Substitutions in a minibinder against a bacterial PhoD-like phosphatase domain

The target is a bacterial PhoD-like phosphatase N-terminal domain-containing protein, possibly represented here by just one domain.

Target sequence: MTMFDLKRRRLVQAEGAGFLLPGLAPAVIASVKDRPQLTDGVQSGDLMGDRAMVWSRCDRPARMVVEWDTRSMFTNPRRLVSQLADAGSDFTARVELSGLPVDQAIFYRVQFEDAQTGVSSEPWLGHLRSEPS

Starting minibinder: MIKEPSGSLKVQAYKDENGKLFSAYIYGEFSEEQKKNKELRKIFIEVLKIIYDYLKKNPNSKKPFYFNGGNDKITLEKVEEKIKEIESV

In silico complex, binder last:
């Protein structure tokens, strides 16, 4: 895969405009050193009703992408994207999961996407248990 | 917040400092919108072939090659099946 191939994918969708939206690049080839790194793992909690919080920290300006599912294989994931994590937030990000079904395991996958390049971190897998009704 | 379709196919491949494939992740499934895009299908096949060639040359690799981010190891056979799936559209 080359950068020209990625540009052609975008061009087919936008006919020569070449606009790359964050988190919409379906294929990426990049260097490991260009991946954002999670500096403090991922924390989850603050469960209240059908809601929970997912928090993490990155080593560079990036957006946190969280996908969650009731199945560990993510067969029907819900996806959320944080506001930009940058120096203003000490590179921290959080998202609120909502609409969690009651009293079961909720699996989630966290990646940061570099704000400039769209390169994604290695996925971090976690889980939490939603509240009883 | 920027929305993107959940569950659609995504292929990520990362190289180490020597240009050798270090990790790869395949998420989701080929969506109906993606199936209509011939150039995207070519891009997917090209990236998948890079992963295939690596696994063929390195059958005992312990590097993190996973479907869905960690629970289902990407194997040579499964990559070939995915390529055939995309080619058959």
């Amino acid at each position: 895969m080359t950068m020209f191939d990625l540009k052609r994918r975008r061009l087919v969708q936008a006919e020569g405009a070449g606009f790359l939206l964050p988190g919409l690049a379906p294929a990426v080839i990049a260097s490991v050193k260009d991946r954002p790194q999670l500096t403090d793992g991922v924390q989850s909690g603050d469960l209240m009703g059908d809601r929970a919080m997912v928090w993490s920290r990155c080593d560079r300006p990036a957006r946190m992408v969280v996908e969650w599912d009731t199945r560990s294989m993510f067969t029907n994931p819900r996806r959320l994207v944080s506001q930009l994590a940058d120096a203003g937030s000490d590179f921290t990000a959080r998202v609120e999961l909502s609409g969690l079904p009651v009293d079961q395991a909720i699996f989630y996958r966290v990646q940061f996407e570099d704000a400039q390049t769209g390169v994604s971190s290695e996925p971090w897998l976690g889980h939490l248990r939603s509240e009883p009704s | 917040m920027i929305k993107e379709p959940s569950g659609s196919l995504k292929v990520q491949a990362y190289k180490d400092e020597n240009g050798k494939l270090f990790s790869a992740y395949i998420y989701g499934e080929f969506s109906e919108e993606q199936k209509k895009n011939k150039e995207l299908r070519k891009i997917f096949i090209e990236v998948l072939k890079i992963i295939y060639d690596y696994l063929k040359k390195n059958p005992n690799s312990k590097k993190p090659f996973y479907f869905n981010g960690g629970n289902d190891k990407i194997t040579l056979e499964k990559v070939e099946e995915k390529i055939k799936e995309i080619e058959s559209v």

All structures and effects on binding described here were computed, and none was measured.

The first step changed the binder's second helix, L to V at position 40 and E to M at position 46. L40 had rested against the target's P26, while E46 had no consistent partner. The pair was predicted to be very harmful. No reliable pose emerged; shortening L40 may have removed support for the proline, but the substitutions could not be judged separately.

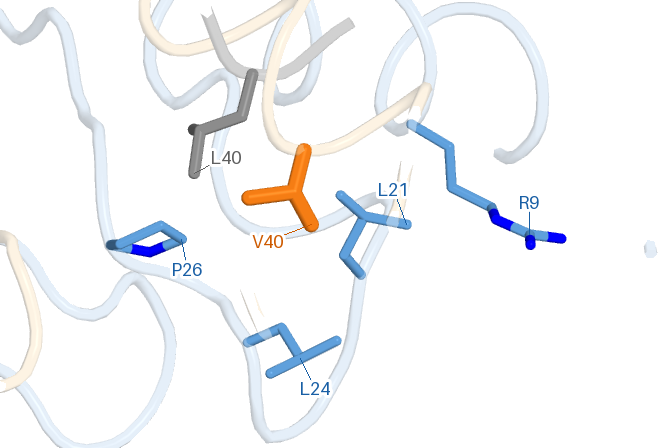
L to V at position 40 near the target's L21, L24 and P26, with the old side chain gray, the new one orange and target residues blue. The close-ups each come from a single predicted structure, whose polar contacts are dashed; only those that persist from model to model count as bonds in the text.

In the same helix came I to N at position 43, where the isoleucine had only grazed the target's A27. Computed binding went down. N43 hydrogen-bonded to the A27 backbone, but the binder shifted and its V11 lost a backbone hydrogen bond to the target's P26. The new bond perhaps came at the expense of strand pairing.

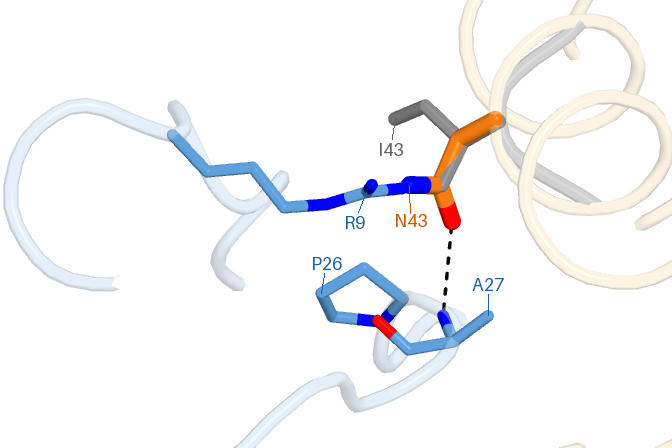
I to N at position 43 beside the target's P26 and A27, with the old binder laid onto the new pose.

The next substitution was Y to H at position 27, on the binder's second strand. Y27 had lain against the target's R109 and Q111 and hydrogen-bonded to the latter. The predicted effect was negative, and the complex could not be modelled with confidence. Histidine's shorter side chain plausibly could not reproduce both the ring contact and the hydroxyl's reach.

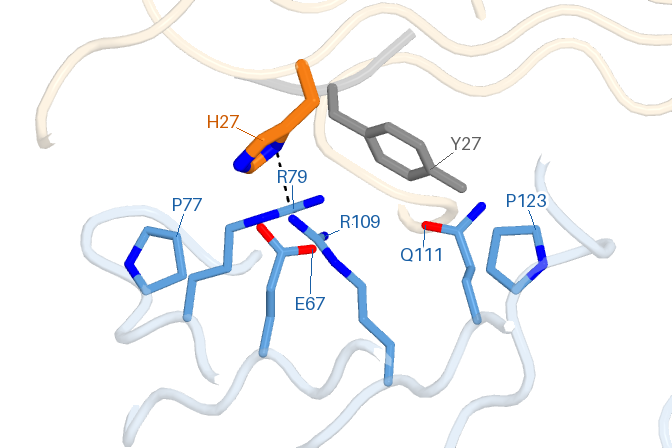
Y to H at position 27, with target residues including R109, Q111 and P123.

A binder loop then received G to V at position 69. The glycine had brushed the target's R109, P123 and L125. This was expected to hurt binding. V69 settled against R109 and P123, but the binder's Y27 lost its contact with R109, and its S23 lost a hydrogen bond to the target's R35. A side chain here may have crowded the neighboring strand.

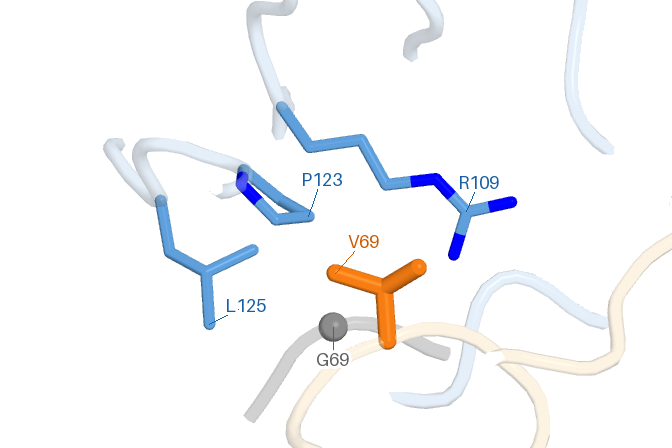
G to V at position 69 among the target's R109, P123 and L125.

On the binder's first strand, the following step made A to L at position 13. The backbone of A13 had paired with the target's V28 and A30. The variant was predicted to bind much more weakly and had no dependable pose. Leucine can make the same backbone bonds, so the likelier problem was bulk where the strands came close together.

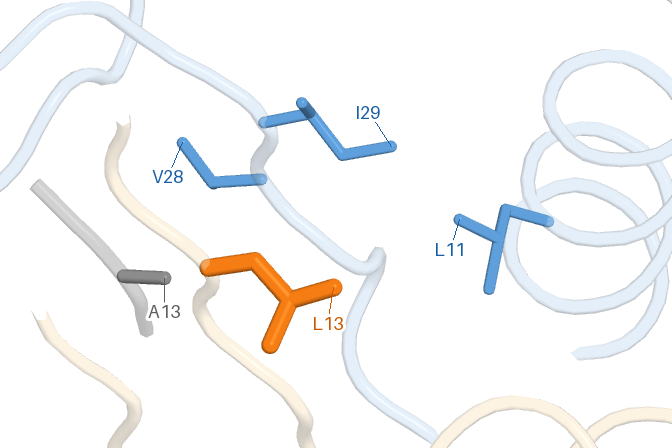
A to L at position 13 next to the target's L11, V28 and I29.

Near the binder's N terminus came G to T at position 7, a loop residue that had scarcely reached the target's P77. Computed binding fell. T7 made only glancing contact with the target's E67 and P77, while the binder moved and its S6 no longer lay against P77. The loop may have needed glycine's backbone freedom.

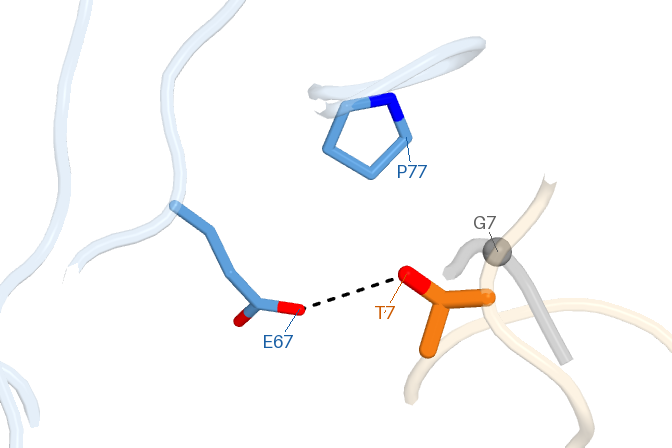
G to T at position 7 near the target's E67 and P77.

Two aromatic substitutions followed together, Y to W at position 27 and F to Y at position 44. The binder's Y27 had engaged the target's R109 and Q111, and its F44 had covered the target's P26 and A27. The predicted effect was strongly negative, with no trustworthy pose. Tryptophan, like histidine, lacks tyrosine's hydroxyl, which may have mattered, although this step could not apportion the loss.

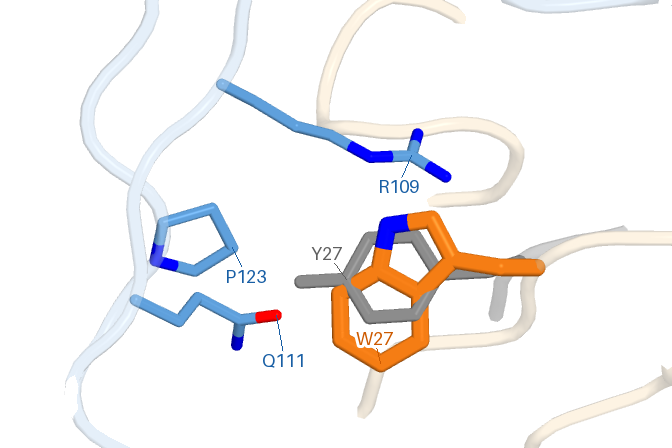
Y to W at position 27 beside the target's R109, Q111 and P123.

The next step was G to F at position 70, where the binder's loop had just touched the target's L125. It was predicted to be harmful. The binder's placement became uncertain, so one could only infer that a large ring suited neither the available space nor the loop's shape.

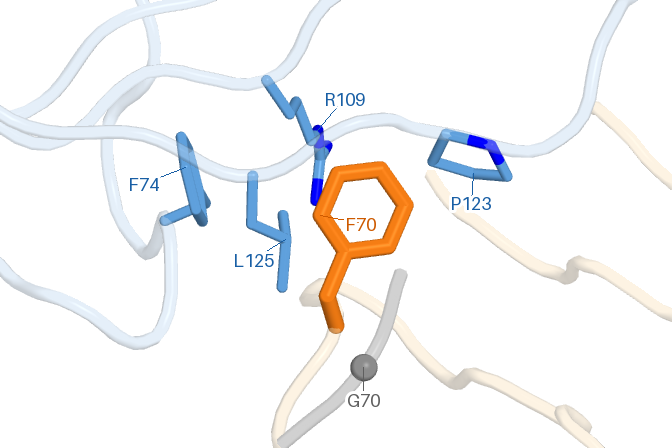
G to F at position 70, with the target's F74, R109, P123 and L125.

Then F to Y at position 44 was made alone, altering the ring that sat on the target's P26 and A27. This variant was predicted to bind more weakly. Y44 kept those contacts and hydrogen-bonded to the target's A25 backbone, but the binder's L40 came off P26. Accommodating the hydroxyl probably disturbed the nonpolar fit. The loss was smaller than with the earlier pair, suggesting that W27 had added harm of its own.

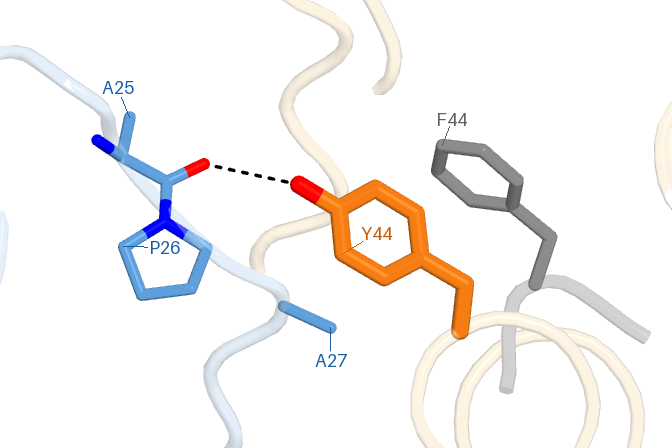
F to Y at position 44 against the target's A25, P26 and A27.

Another step made L to F at position 40, replacing the leucine that leaned on the target's P26. Computed binding dropped sharply, and no convincing pose was found. Since the earlier variant carrying valine had also fared badly, the site seemed to require a particular shape as well as hydrophobicity.

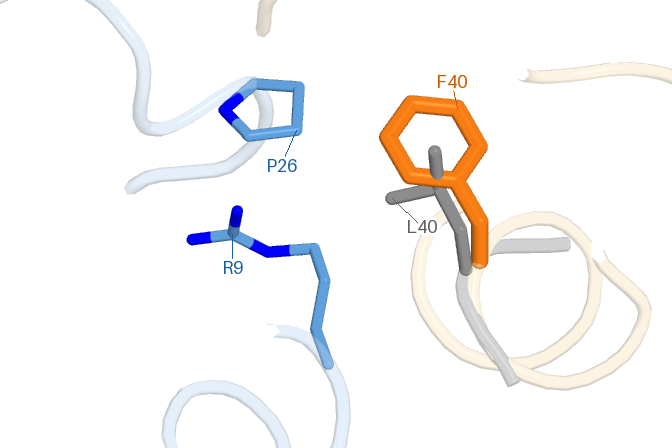
L to F at position 40 near the target's R9 and P26, with the variant laid onto the earlier design's pose.

Just before the binder's first strand came L to M at position 9. The leucine had been in marginal contact with the target's P26. The substitution was expected to help, and it replaced the starting sequence as the best design so far. M9 was equally marginal, the pose shifted, and the binder's N71 lost a hydrogen bond to the target's S72 backbone. The contacts did not explain the gain.

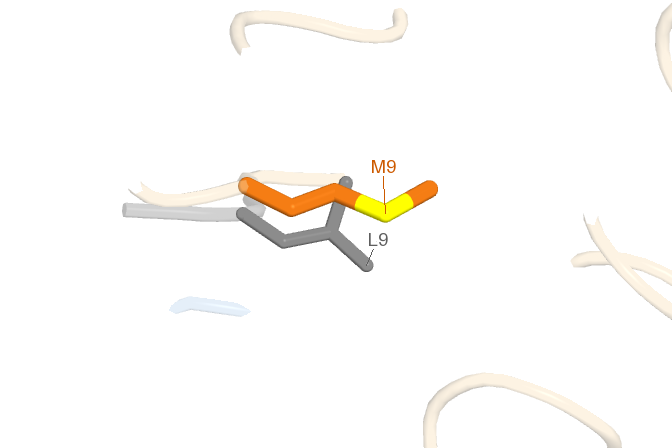
L to M at position 9, with no target residue close enough to be drawn.

With M9 in place, the next substitution was F to V at position 44, removing the ring from the target's P26 and A27. It was expected to hurt considerably. V44 reached P26 but no longer A27, the binder moved, and its Y25 stopped lying against the target's E122. Taken with the tyrosine result, this suggested that the site preferred a large, wholly nonpolar side chain.

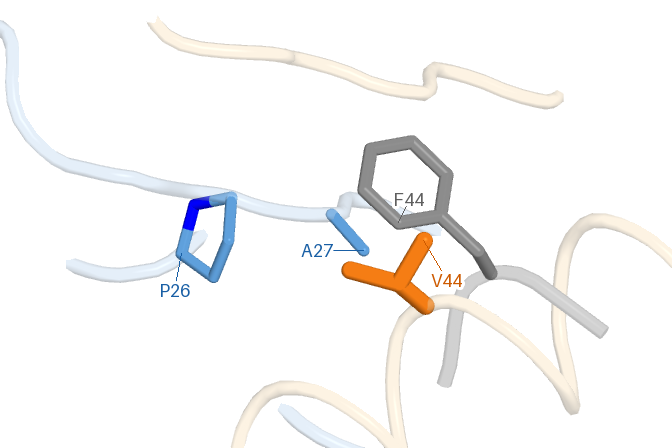
F to V at position 44 beside the target's P26 and A27.

The first strand then received V to I at position 11, whose backbone had hydrogen-bonded to the target's P26 and V28. Computed binding went up, making this the best design so far. In a shifted pose, I11 preserved that pairing and added contact with the target's A27. Isoleucine shares valine's strand-favoring branched shape, and its extra carbon probably filled a small gap.

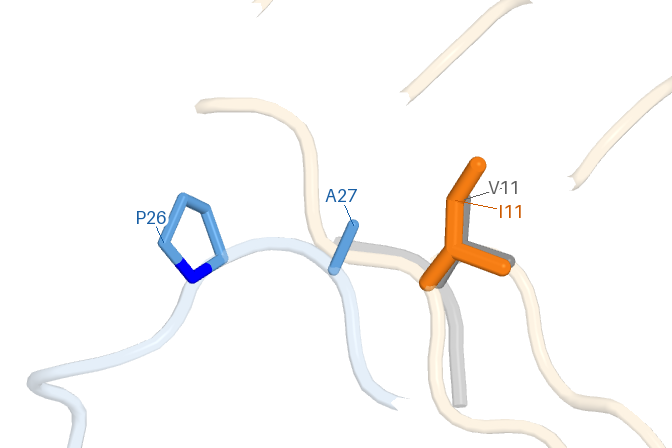
V to I at position 11 alongside the target's P26 and A27.

To the design carrying M9 and I11 were added Y to F at position 14 and I to T at position 43. Y14 had contacted the target's A30 and R35 and hydrogen-bonded to its S120 backbone; I43 had only skimmed its A27. Together they were predicted to be very harmful. F14 gained contact with the target's V32 and V119 but could not bond to S120, and T43 remained peripheral. The binder shifted, and its Q12 lost a hydrogen bond to the target's Q111. The missing hydroxyl was a plausible cause, though it was not tested alone.

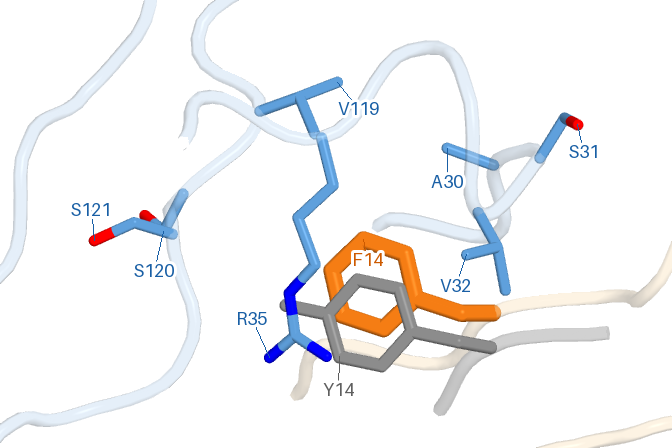
Y to F at position 14, with target residues including A30, V32, R35, V119 and S120.

The following step combined I to T at position 43 with V to Q at position 47, one helical turn away. I43 had lightly touched the target's A27, and V47 had rested on its I29. The predicted effect was positive, and both were kept in the best design so far. T43 still contributed little contact, whereas Q47 lay against A27 and I29 and hydrogen-bonded to the A27 backbone. The binder's Y14 also gained a hydrogen bond to the target's S121 backbone. Glutamine's length and amide may have suited this strand, but neither substitution was isolated. That T43 was tolerated here cast further suspicion on F14 in the preceding step.

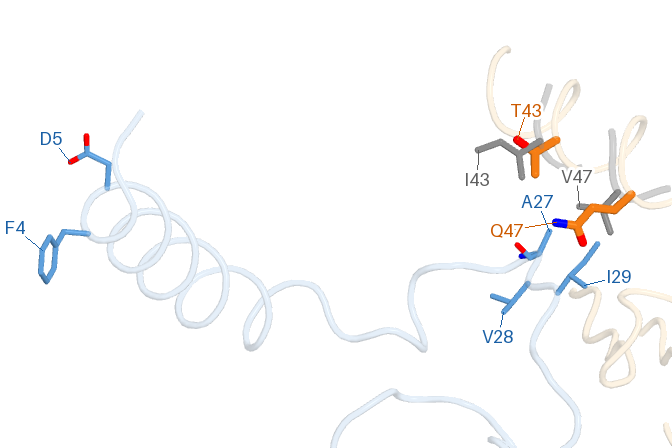
V to Q at position 47 and I to T at position 43, with target residues including A27, V28 and I29.

On that background came L to I at position 40, again at the contact with the target's P26. The variant was predicted to bind more weakly. I40 had no persistent target contact. Isoleucine matches leucine in size but branches nearer the backbone, so this result, like those with valine and phenylalanine, pointed to leucine's specific shape.

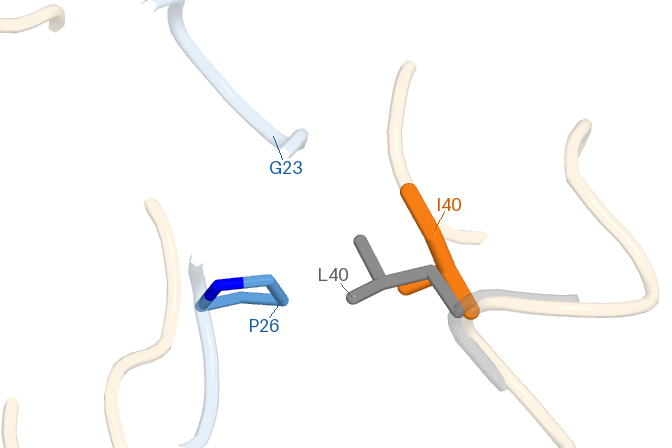
L to I at position 40 near the target's G23 and P26.

A further step paired K to L at position 10 with G to N at position 69. The binder's K10 had lain on the target's P26, and its G69 had grazed the target's P123 and L125. Computed binding went down steeply, with no reliable pose. Asparagine may have crowded the loop, as valine seemed to, but the loss of lysine could have contributed too.

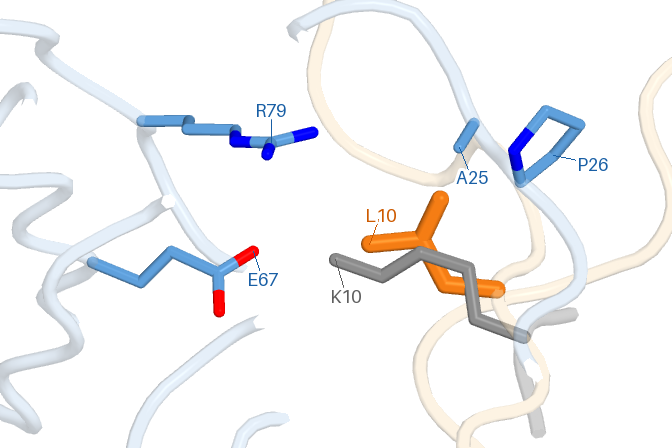
K to L at position 10, with the target's A25, P26, E67 and R79.

The best design overall therefore carried M9, I11, T43 and Q47. It had a confidently modelled interface and was predicted to bind far more tightly than the starting design.

Final sequence: MIKEPSGSMKIQAYKDENGKLFSAYIYGEFSEEQKKNKELRKTFIEQLKIIYDYLKKNPNSKKPFYFNGGNDKITLEKVEEKIKEIESV

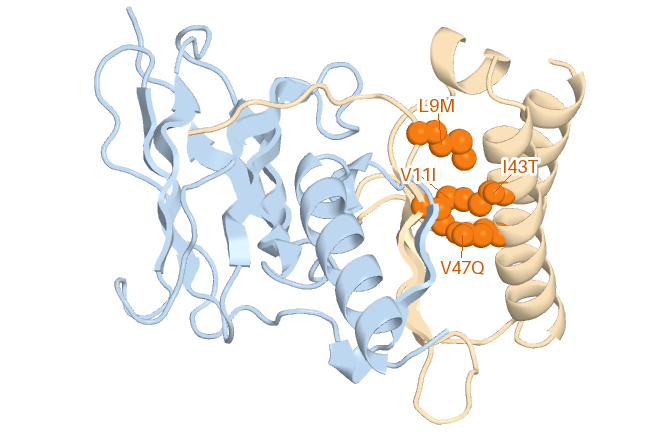
The final complex, with the target pale blue, the binder pale orange and side chains that differ from the start as orange spheres.

For this target, the predictions favored a binder strand that paired through positions 11, 13 and 15 with the target's backbone from P26 to V32. Isoleucine suited position 11, while position 13 did better with alanine than with bulky leucine. Over the target's P26 and A27, the preferred helix presented L40 and F44, and every variant that altered either lowered computed binding. Q47, accompanied by T43, added a backbone hydrogen bond while retaining contact with the target's I29. The predictions also favored tyrosines at binder positions 14 and 27, where they offered both a ring and a hydroxyl, facing the target's R35 and S120 in the first case and R109 and Q111 in the second. Methionine was preferred at position 9, for unclear reasons. They argued against replacing the loop glycines at 7, 69 and 70, and against adding polar groups, as with N43 or Y44, whose new hydrogen bonds came with the loss of existing contacts.